Biochemist: A tryptophan on a strand marks this site on our target, a cyclophilin-like domain-containing protein.

The target sequence is: MNEYLWEEYILEIYGVGSLIIGFNRAEAFSLLNEIERLEYIDTYIIRRGDYVEIPLKIKKGGIGRPGVFERGDLLYNIPLNNLTIPLKKMEVAEASYSLVGKVIEGIEYLDRLGRVTKAVLKKRIK

The starting nanobody is: DVQLQASGGGSVQAGGSLRLSCVASQNIDDRYLMGWYRQVPGSQRERVALIFLDGVYYAGSVEGRFTISRDNAKNSIYLQMNNLKPEDSAVYYCRAQLSGIYWGQGTQVTVSS

Predicted complex (target, then binder):
Amino acid sequence: MNEYLWEEYILEIYGVGSLIIGFNRAEAFSLLNEIERLEYIDTYIIRRGDYVEIPLKIKKGGIGRPGVFERGDLLYNIPLNNLTIPLKKMEVAEASYSLVGKVIEGIEYLDRLGRVTKAVLKKRIK
Amino acid sequence: DVQLQASGGGSVQAGGSLRLSCVASQNIDDRYLMGWYRQVPGSQRERVALIFLDGVYYAGSVEGRFTISRDNAKNSIYLQMNNLKPEDSAVYYCRAQLSGIYWGQGTQVTVSS
Repeated sequence: MNEYLWEEYILEIYGVGSLIIGFNRAEAFSLLNEIERLEYIDTYIIRRGDYVEIPLKIKKGGIGRPGVFERGDLLYNIPLNNLTIPLKKMEVAEASYSLVGKVIEGIEYLDRLGRVTKAVLKKRIK
Repeated sequence: DVQLQASGGGSVQAGGSLRLSCVASQNIDDRYLMGWYRQVPGSQRERVALIFLDGVYYAGSVEGRFTISRDNAKNSIYLQMNNLKPEDSAVYYCRAQLSGIYWGQGTQVTVSS
């Protein structure tokens, strides 16, 4: 049986290190198809206090939910079309985010970033 | 803080089966990324299987032979290991992730040819 409901990606952070990111393919299907089509995405990590944003130029439909999100959750911001990673517990009253995965390794690299840092998002080989 | 208790390791002949269990000290729900890792002395700990929401991941070397499952009512995850090979011999650790990352103490699996 071949189970691919979960996909590993790398977020390479210029001059800092890399994160291992897991996407739940069921939640992130259209997003992952677009990332794979492009092979990689040059982007940035934008620090917003207790969370970071990673801009994407990729449409993704989905159903957001209000709730509590944890440090290292990988969120897709539906209105703004970006990935969002909380650096600490985050309560959200609006249904703007879809929980699409988690940061598996390297979350601590995000704690050390300045306001804007260059990054590359790409699929992890194997 | 989550404490994890892994069990179910042991010695088996190649081709045999084992089932690992990991019980968490408090309620785990679908927000937890749960998984099994393994380590041979002198090597890095390697991801074996992960479960998060309704998705699962398996390392290529175990795909089709191992099955991870989750029972939130019992605060447990399991690893059913079938058709075991000598290269599967390792200490197996369970891991839970919410905001923090928590590890169990490990359970030894030894597969003889």

How do they meet?

Structural biologist: The binder's CDR2 covers that tryptophan, W6, while CDR3 lies by target E70 and V103. Numbering is sequential along each chain, not by an antibody scheme. All structures and binding effects here are computed estimates, not measurements.

Biochemist: Each trial is compared with the best design so far, the parent sequence. Does G55A, in CDR2, hold the target more tightly?

Structural biologist: Seemingly not; its predicted grip stays similar, so glycine remains. Alanine rests against target L5, W6 and N24, where glycine only grazes L5 and N24, but the added contact brings no clear benefit.

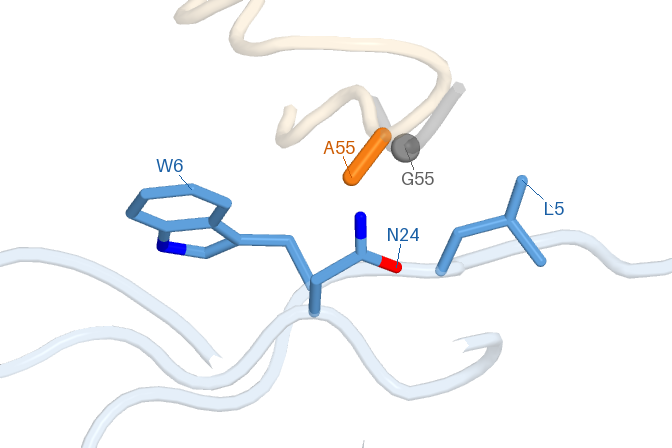
G55A beside target L5, W6 and N24, with the old side chain gray, the new orange and target residues blue. Each close-up shows one of several predicted models, with close polar atoms joined by dashes; only those that persist from model to model count as bonds in the text.

Biochemist: Does F52W/D54P/V56I bind more tightly than the parent sequence?

Structural biologist: Yes, in the prediction, and all three carry forward. W52 trades target W6 for N24 and L99, keeping G101 and K102. P54 replaces a hydrogen bond to N24 with packing against Y4 and N24, and the I56 backbone pairs with that of target Y4 and W6. Broader packing and backbone pairing may both help, but no single mutation earns the credit.

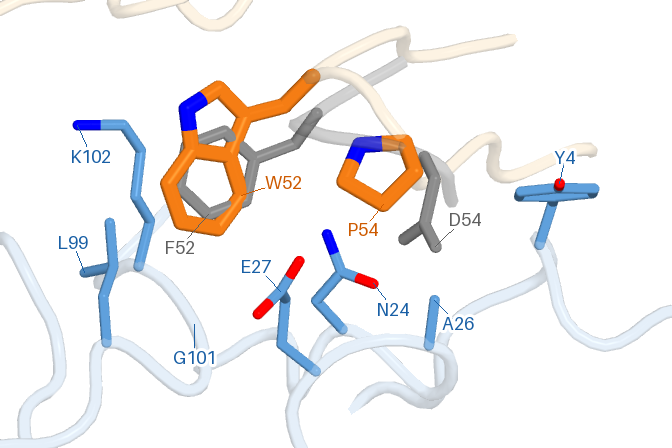
F52W and D54P with target Y4, N24, L99, G101 and K102.

Biochemist: Does S99K, in CDR3, favour or disfavour binding?

Structural biologist: It disfavours predicted binding and is dropped. Serine hydrogen-bonds to target E70 and the R71 backbone. Lysine merely leans on E70, forming no salt bridge despite the opposite charges, so it may be too long here.

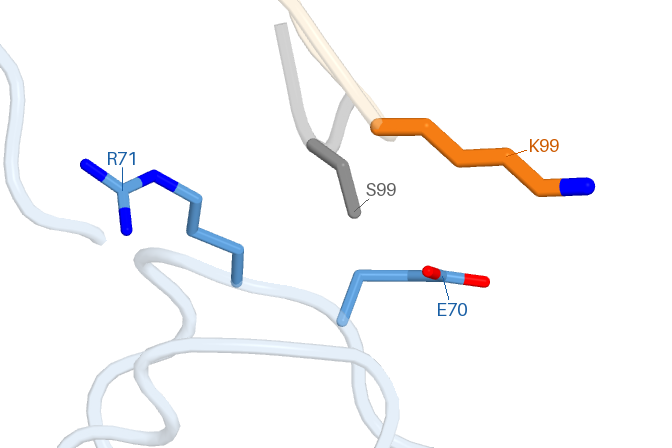
S99K with target E70 and R71.

Biochemist: How should P54W/I56Y/Y57K rank against the parent sequence?

Structural biologist: Level in predicted binding, so it is not kept. W54 spreads across target L5, N24 and L99 through G101. However, Y56 exchanges backbone pairing for a hydrogen bond to target N2, and K57 keeps W6 but loses E8. Gains and losses plausibly cancel.

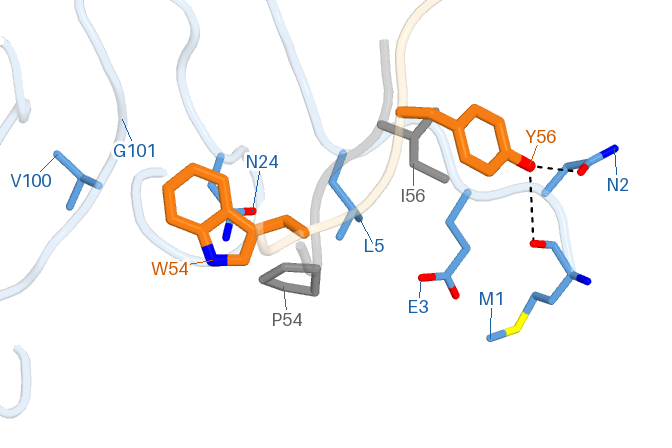
P54W and I56Y with target N2, L5, N24, V100 and G101.

Biochemist: Does L50V/Y57H/I101V hold on more tightly?

Structural biologist: Seemingly not; its predicted grip loosens greatly, and it is dropped. In the parent sequence, L50 meets target I104, Y57 covers W6 and E8, and CDR3's I101 grazes I104. The variant cannot be placed reliably, so its contacts offer no explanation.

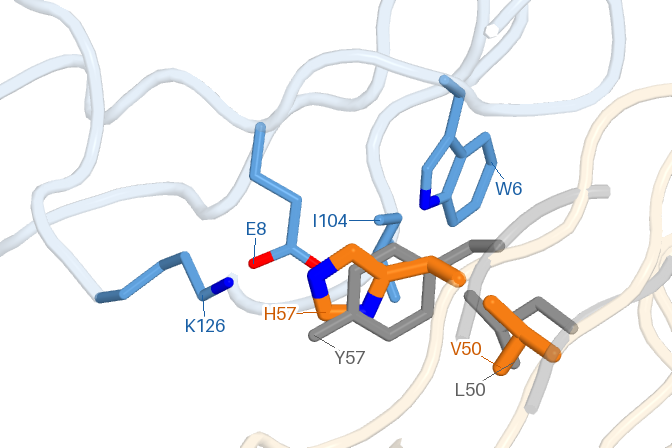
Y57H and L50V with target W6, E8, I104 and K126.

Biochemist: Does G55A tighten binding on the current parent sequence?

Structural biologist: Yes, greatly, by prediction, and it is kept. Alanine again turns glancing contact into packing against target L5, W6 and N24. Binder P54 also gains L5, Y58 gains Y4, and framework R47 gains I104. The same methyl group was neutral earlier, so its value apparently depends on the remodelled CDR2.

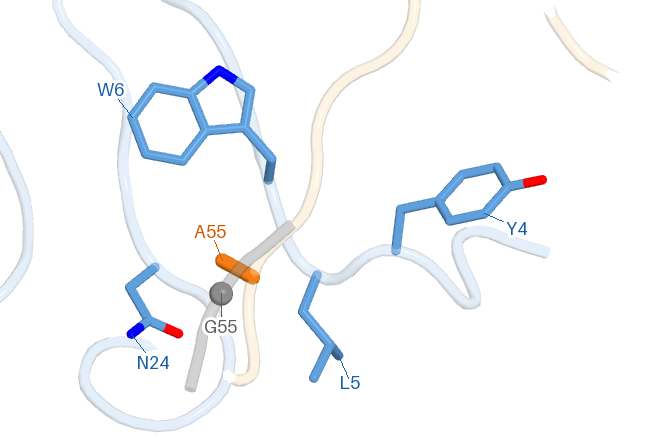
G55A with target Y4, L5, W6 and N24.

Biochemist: What does L98I/S99N/I101K do for binding?

Structural biologist: It is expected to disfavour it, and is dropped. I98 loses target E70, and N99 loses the hydrogen bond to it. Binder K101 and R95 gain salt bridges to target E105 while R47 loses its own, so the new pairs may partly just replace an old one.

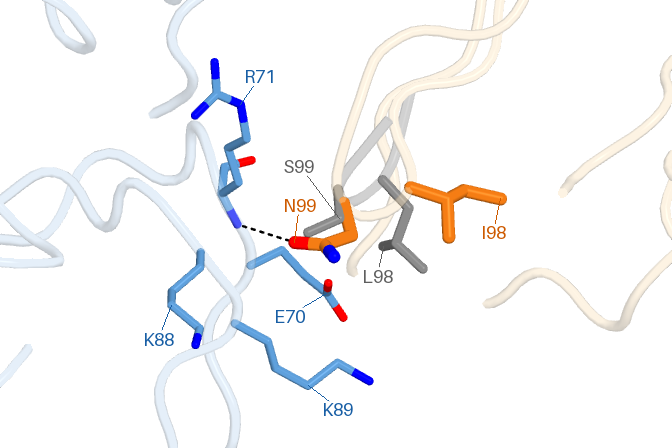
S99N and L98I with target E70, R71, K88 and K89.

Biochemist: Where does Y57F rank?

Structural biologist: Level with the parent sequence in modelled binding, so tyrosine stays. Both rings lie against target W6 and E8, suggesting the hydroxyl adds little.

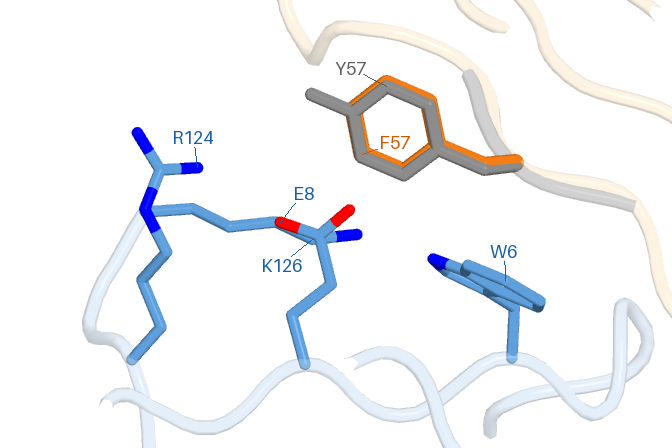
Y57F with target W6, E8, R124 and K126.

Biochemist: Does L98F grip more firmly?

Structural biologist: Seemingly not; the computed grip is similar, and leucine stays. Either side chain contacts target E70. Neighbouring binder S99 loses its hydrogen bonds to E70 and R71, hinting that they matter little.

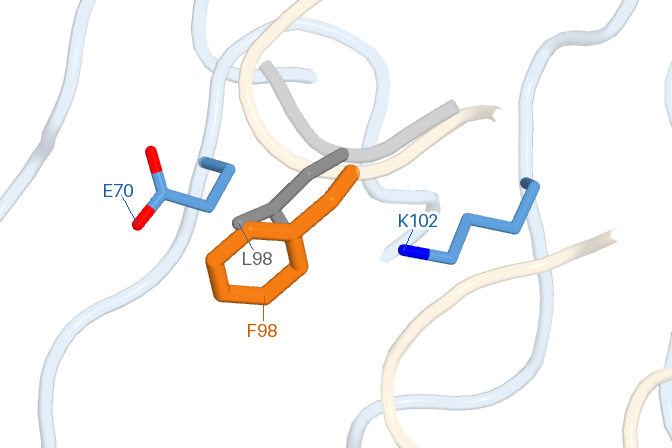
L98F with target E70 and K102.

Biochemist: Does A55S bind more tightly than the parent sequence?

Structural biologist: No, far less tightly in the prediction, so alanine stays. Serine still touches target W6 and N24, and adds hydrogen bonds to N24 and the L5 backbone. These probably fail to repay the cost of stripping water from a hydroxyl in a snug spot.

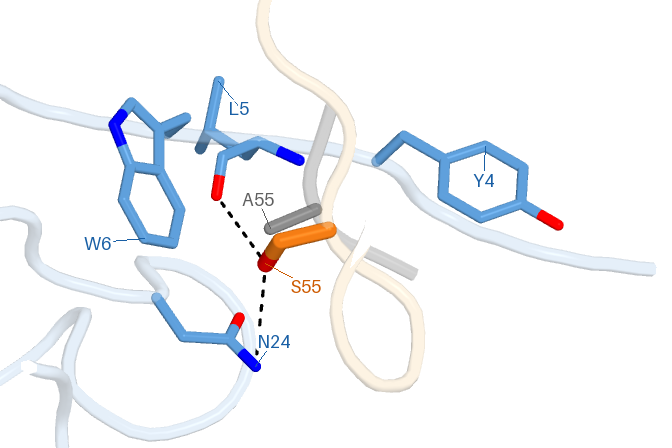
A55S with target Y4, L5, W6 and N24.

Biochemist: Does S99N alone favour or disfavour binding?

Structural biologist: Neither, as modelled, and it is not kept. Asparagine stays against target E70 but gives up serine's hydrogen bonds, which again look dispensable.

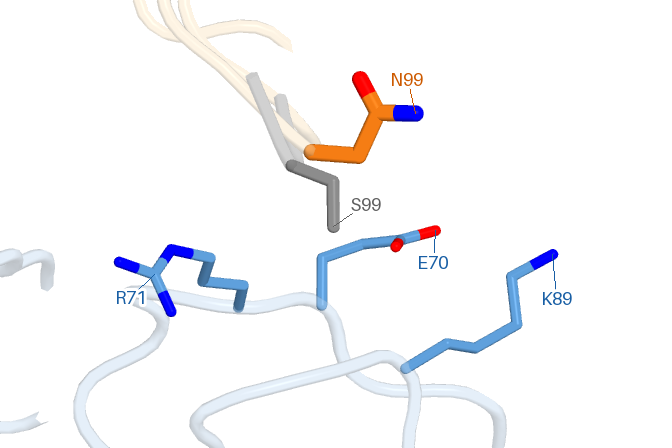
S99N with target E70, R71 and K89.

Biochemist: How should Y57I rank?

Structural biologist: Far below the parent sequence in predicted binding, so it is dropped. Isoleucine still meets target W6 and E8, but binder I56 loses backbone pairing with Y4, A55 loses N24 and R47 loses I104. A side chain branching near the backbone may unsettle its neighbours.

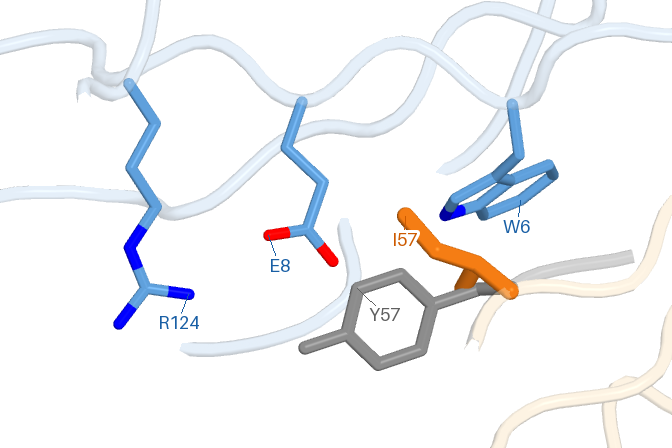
Y57I with target W6, E8 and R124.

Biochemist: Does L33I/Y58N/L98Y hold the target more tightly?

Structural biologist: Seemingly not; the predicted hold is far weaker, and it is discarded. CDR1's I33 retains target W6 and K102, and Y98 retains E70 while adding a backbone hydrogen bond to K102. But N58 and framework E63 both lose target Y4. Uncovering that ring may hurt, though the mutations cannot be separated.

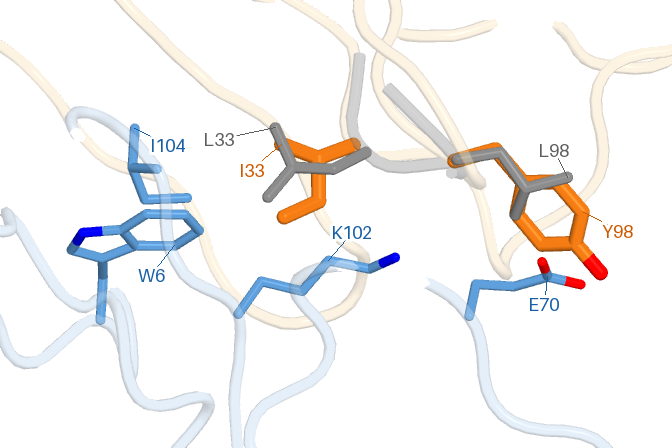
L33I and L98Y with target W6, E70, K102 and I104.

Biochemist: Does S99G bind more tightly?

Structural biologist: Yes, it is predicted to, and it carries forward. Glycine abandons the hydrogen bonds to target E70 and R71 and only brushes them, so contacts do not explain the gain. Perhaps the loop settles more easily without a side chain.

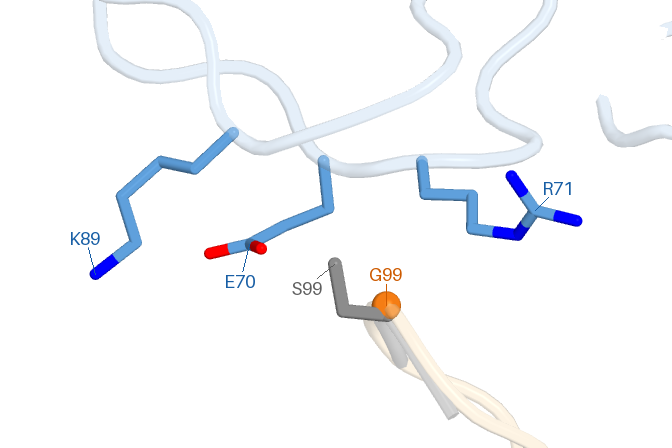
S99G with target E70, R71 and K89.

Biochemist: Is P54V/Y57F/Y58G favourable or unfavourable?

Structural biologist: Strongly unfavourable for predicted binding, so it is dropped. V54 loses proline's packing against target L5 and A26, and G58 loses Y4 and a backbone hydrogen bond to K126. F57 keeps its contacts and was neutral alone earlier, which points toward the other two mutations.

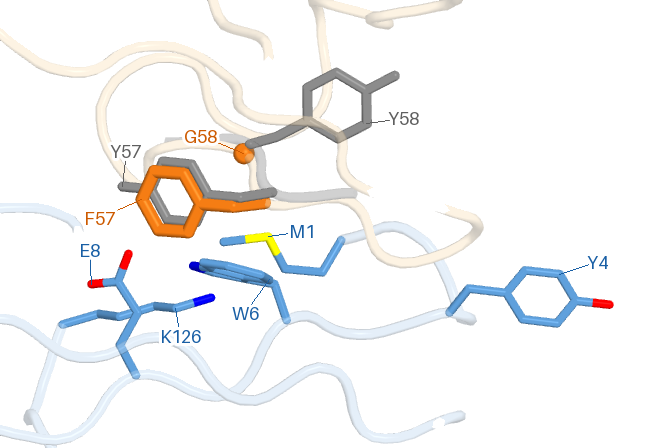
Y57F and Y58G with target Y4, W6, E8 and K126.

Biochemist: Where does Q97R, in CDR3, rank?

Structural biologist: Far below the parent sequence in computed binding, so glutamine stays. Its hydrogen bond to the target V103 backbone disappears, as does binder R95's to the I104 backbone. Arginine only skims this strand, perhaps being too long to fit.

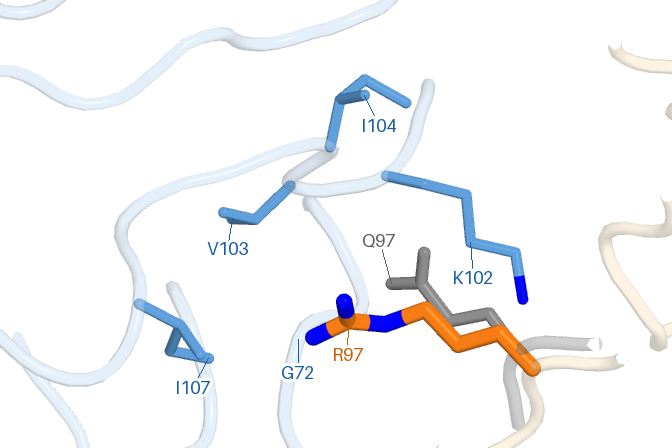
Q97R with target G72, V103, I104 and I107.

Biochemist: Which design is best overall?

Structural biologist: The one carrying F52W/D54P/G55A/V56I/S99G, predicted to bind far better than the start: DVQLQASGGGSVQAGGSLRLSCVASQNIDDRYLMGWYRQVPGSQRERVALIWLPAIYYAGSVEGRFTISRDNAKNSIYLQMNNLKPEDSAVYYCRAQLGGIYWGQGTQVTVSS

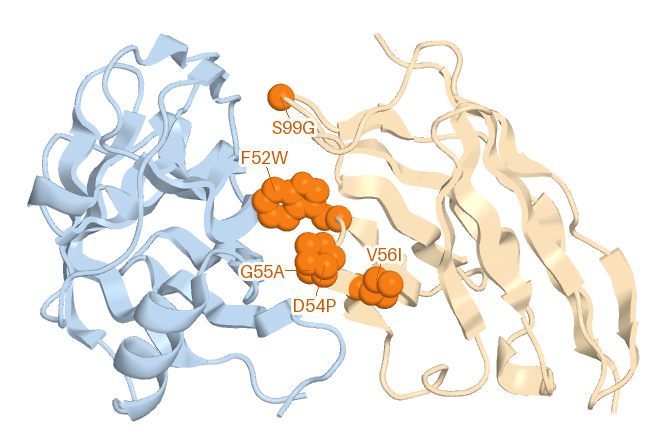
The final complex, with the target pale blue, the binder pale orange and side chains differing from the start as orange spheres.

Biochemist: So what does this target want from a binder?

Structural biologist: The predictions favour a largely nonpolar CDR2 fitted around target Y4, L5, W6 and N24: W52, P54 and I56 as a set, with alanine at 55. Tyrosine or phenylalanine suits 57, and Y58 covers target Y4. Along the target's K102 to E105 stretch, binder L33 and L50 supply packing, R47 a salt bridge, and R95 and Q97 hydrogen bonds to the backbone. Glycine does best among the residues tried at 99.

They argue against serine at 55, isoleucine at 57, arginine at 97, lysine at 99 and probably removing the ring at 58. Close fit appears to count for more than extra hydrogen bonds or charges.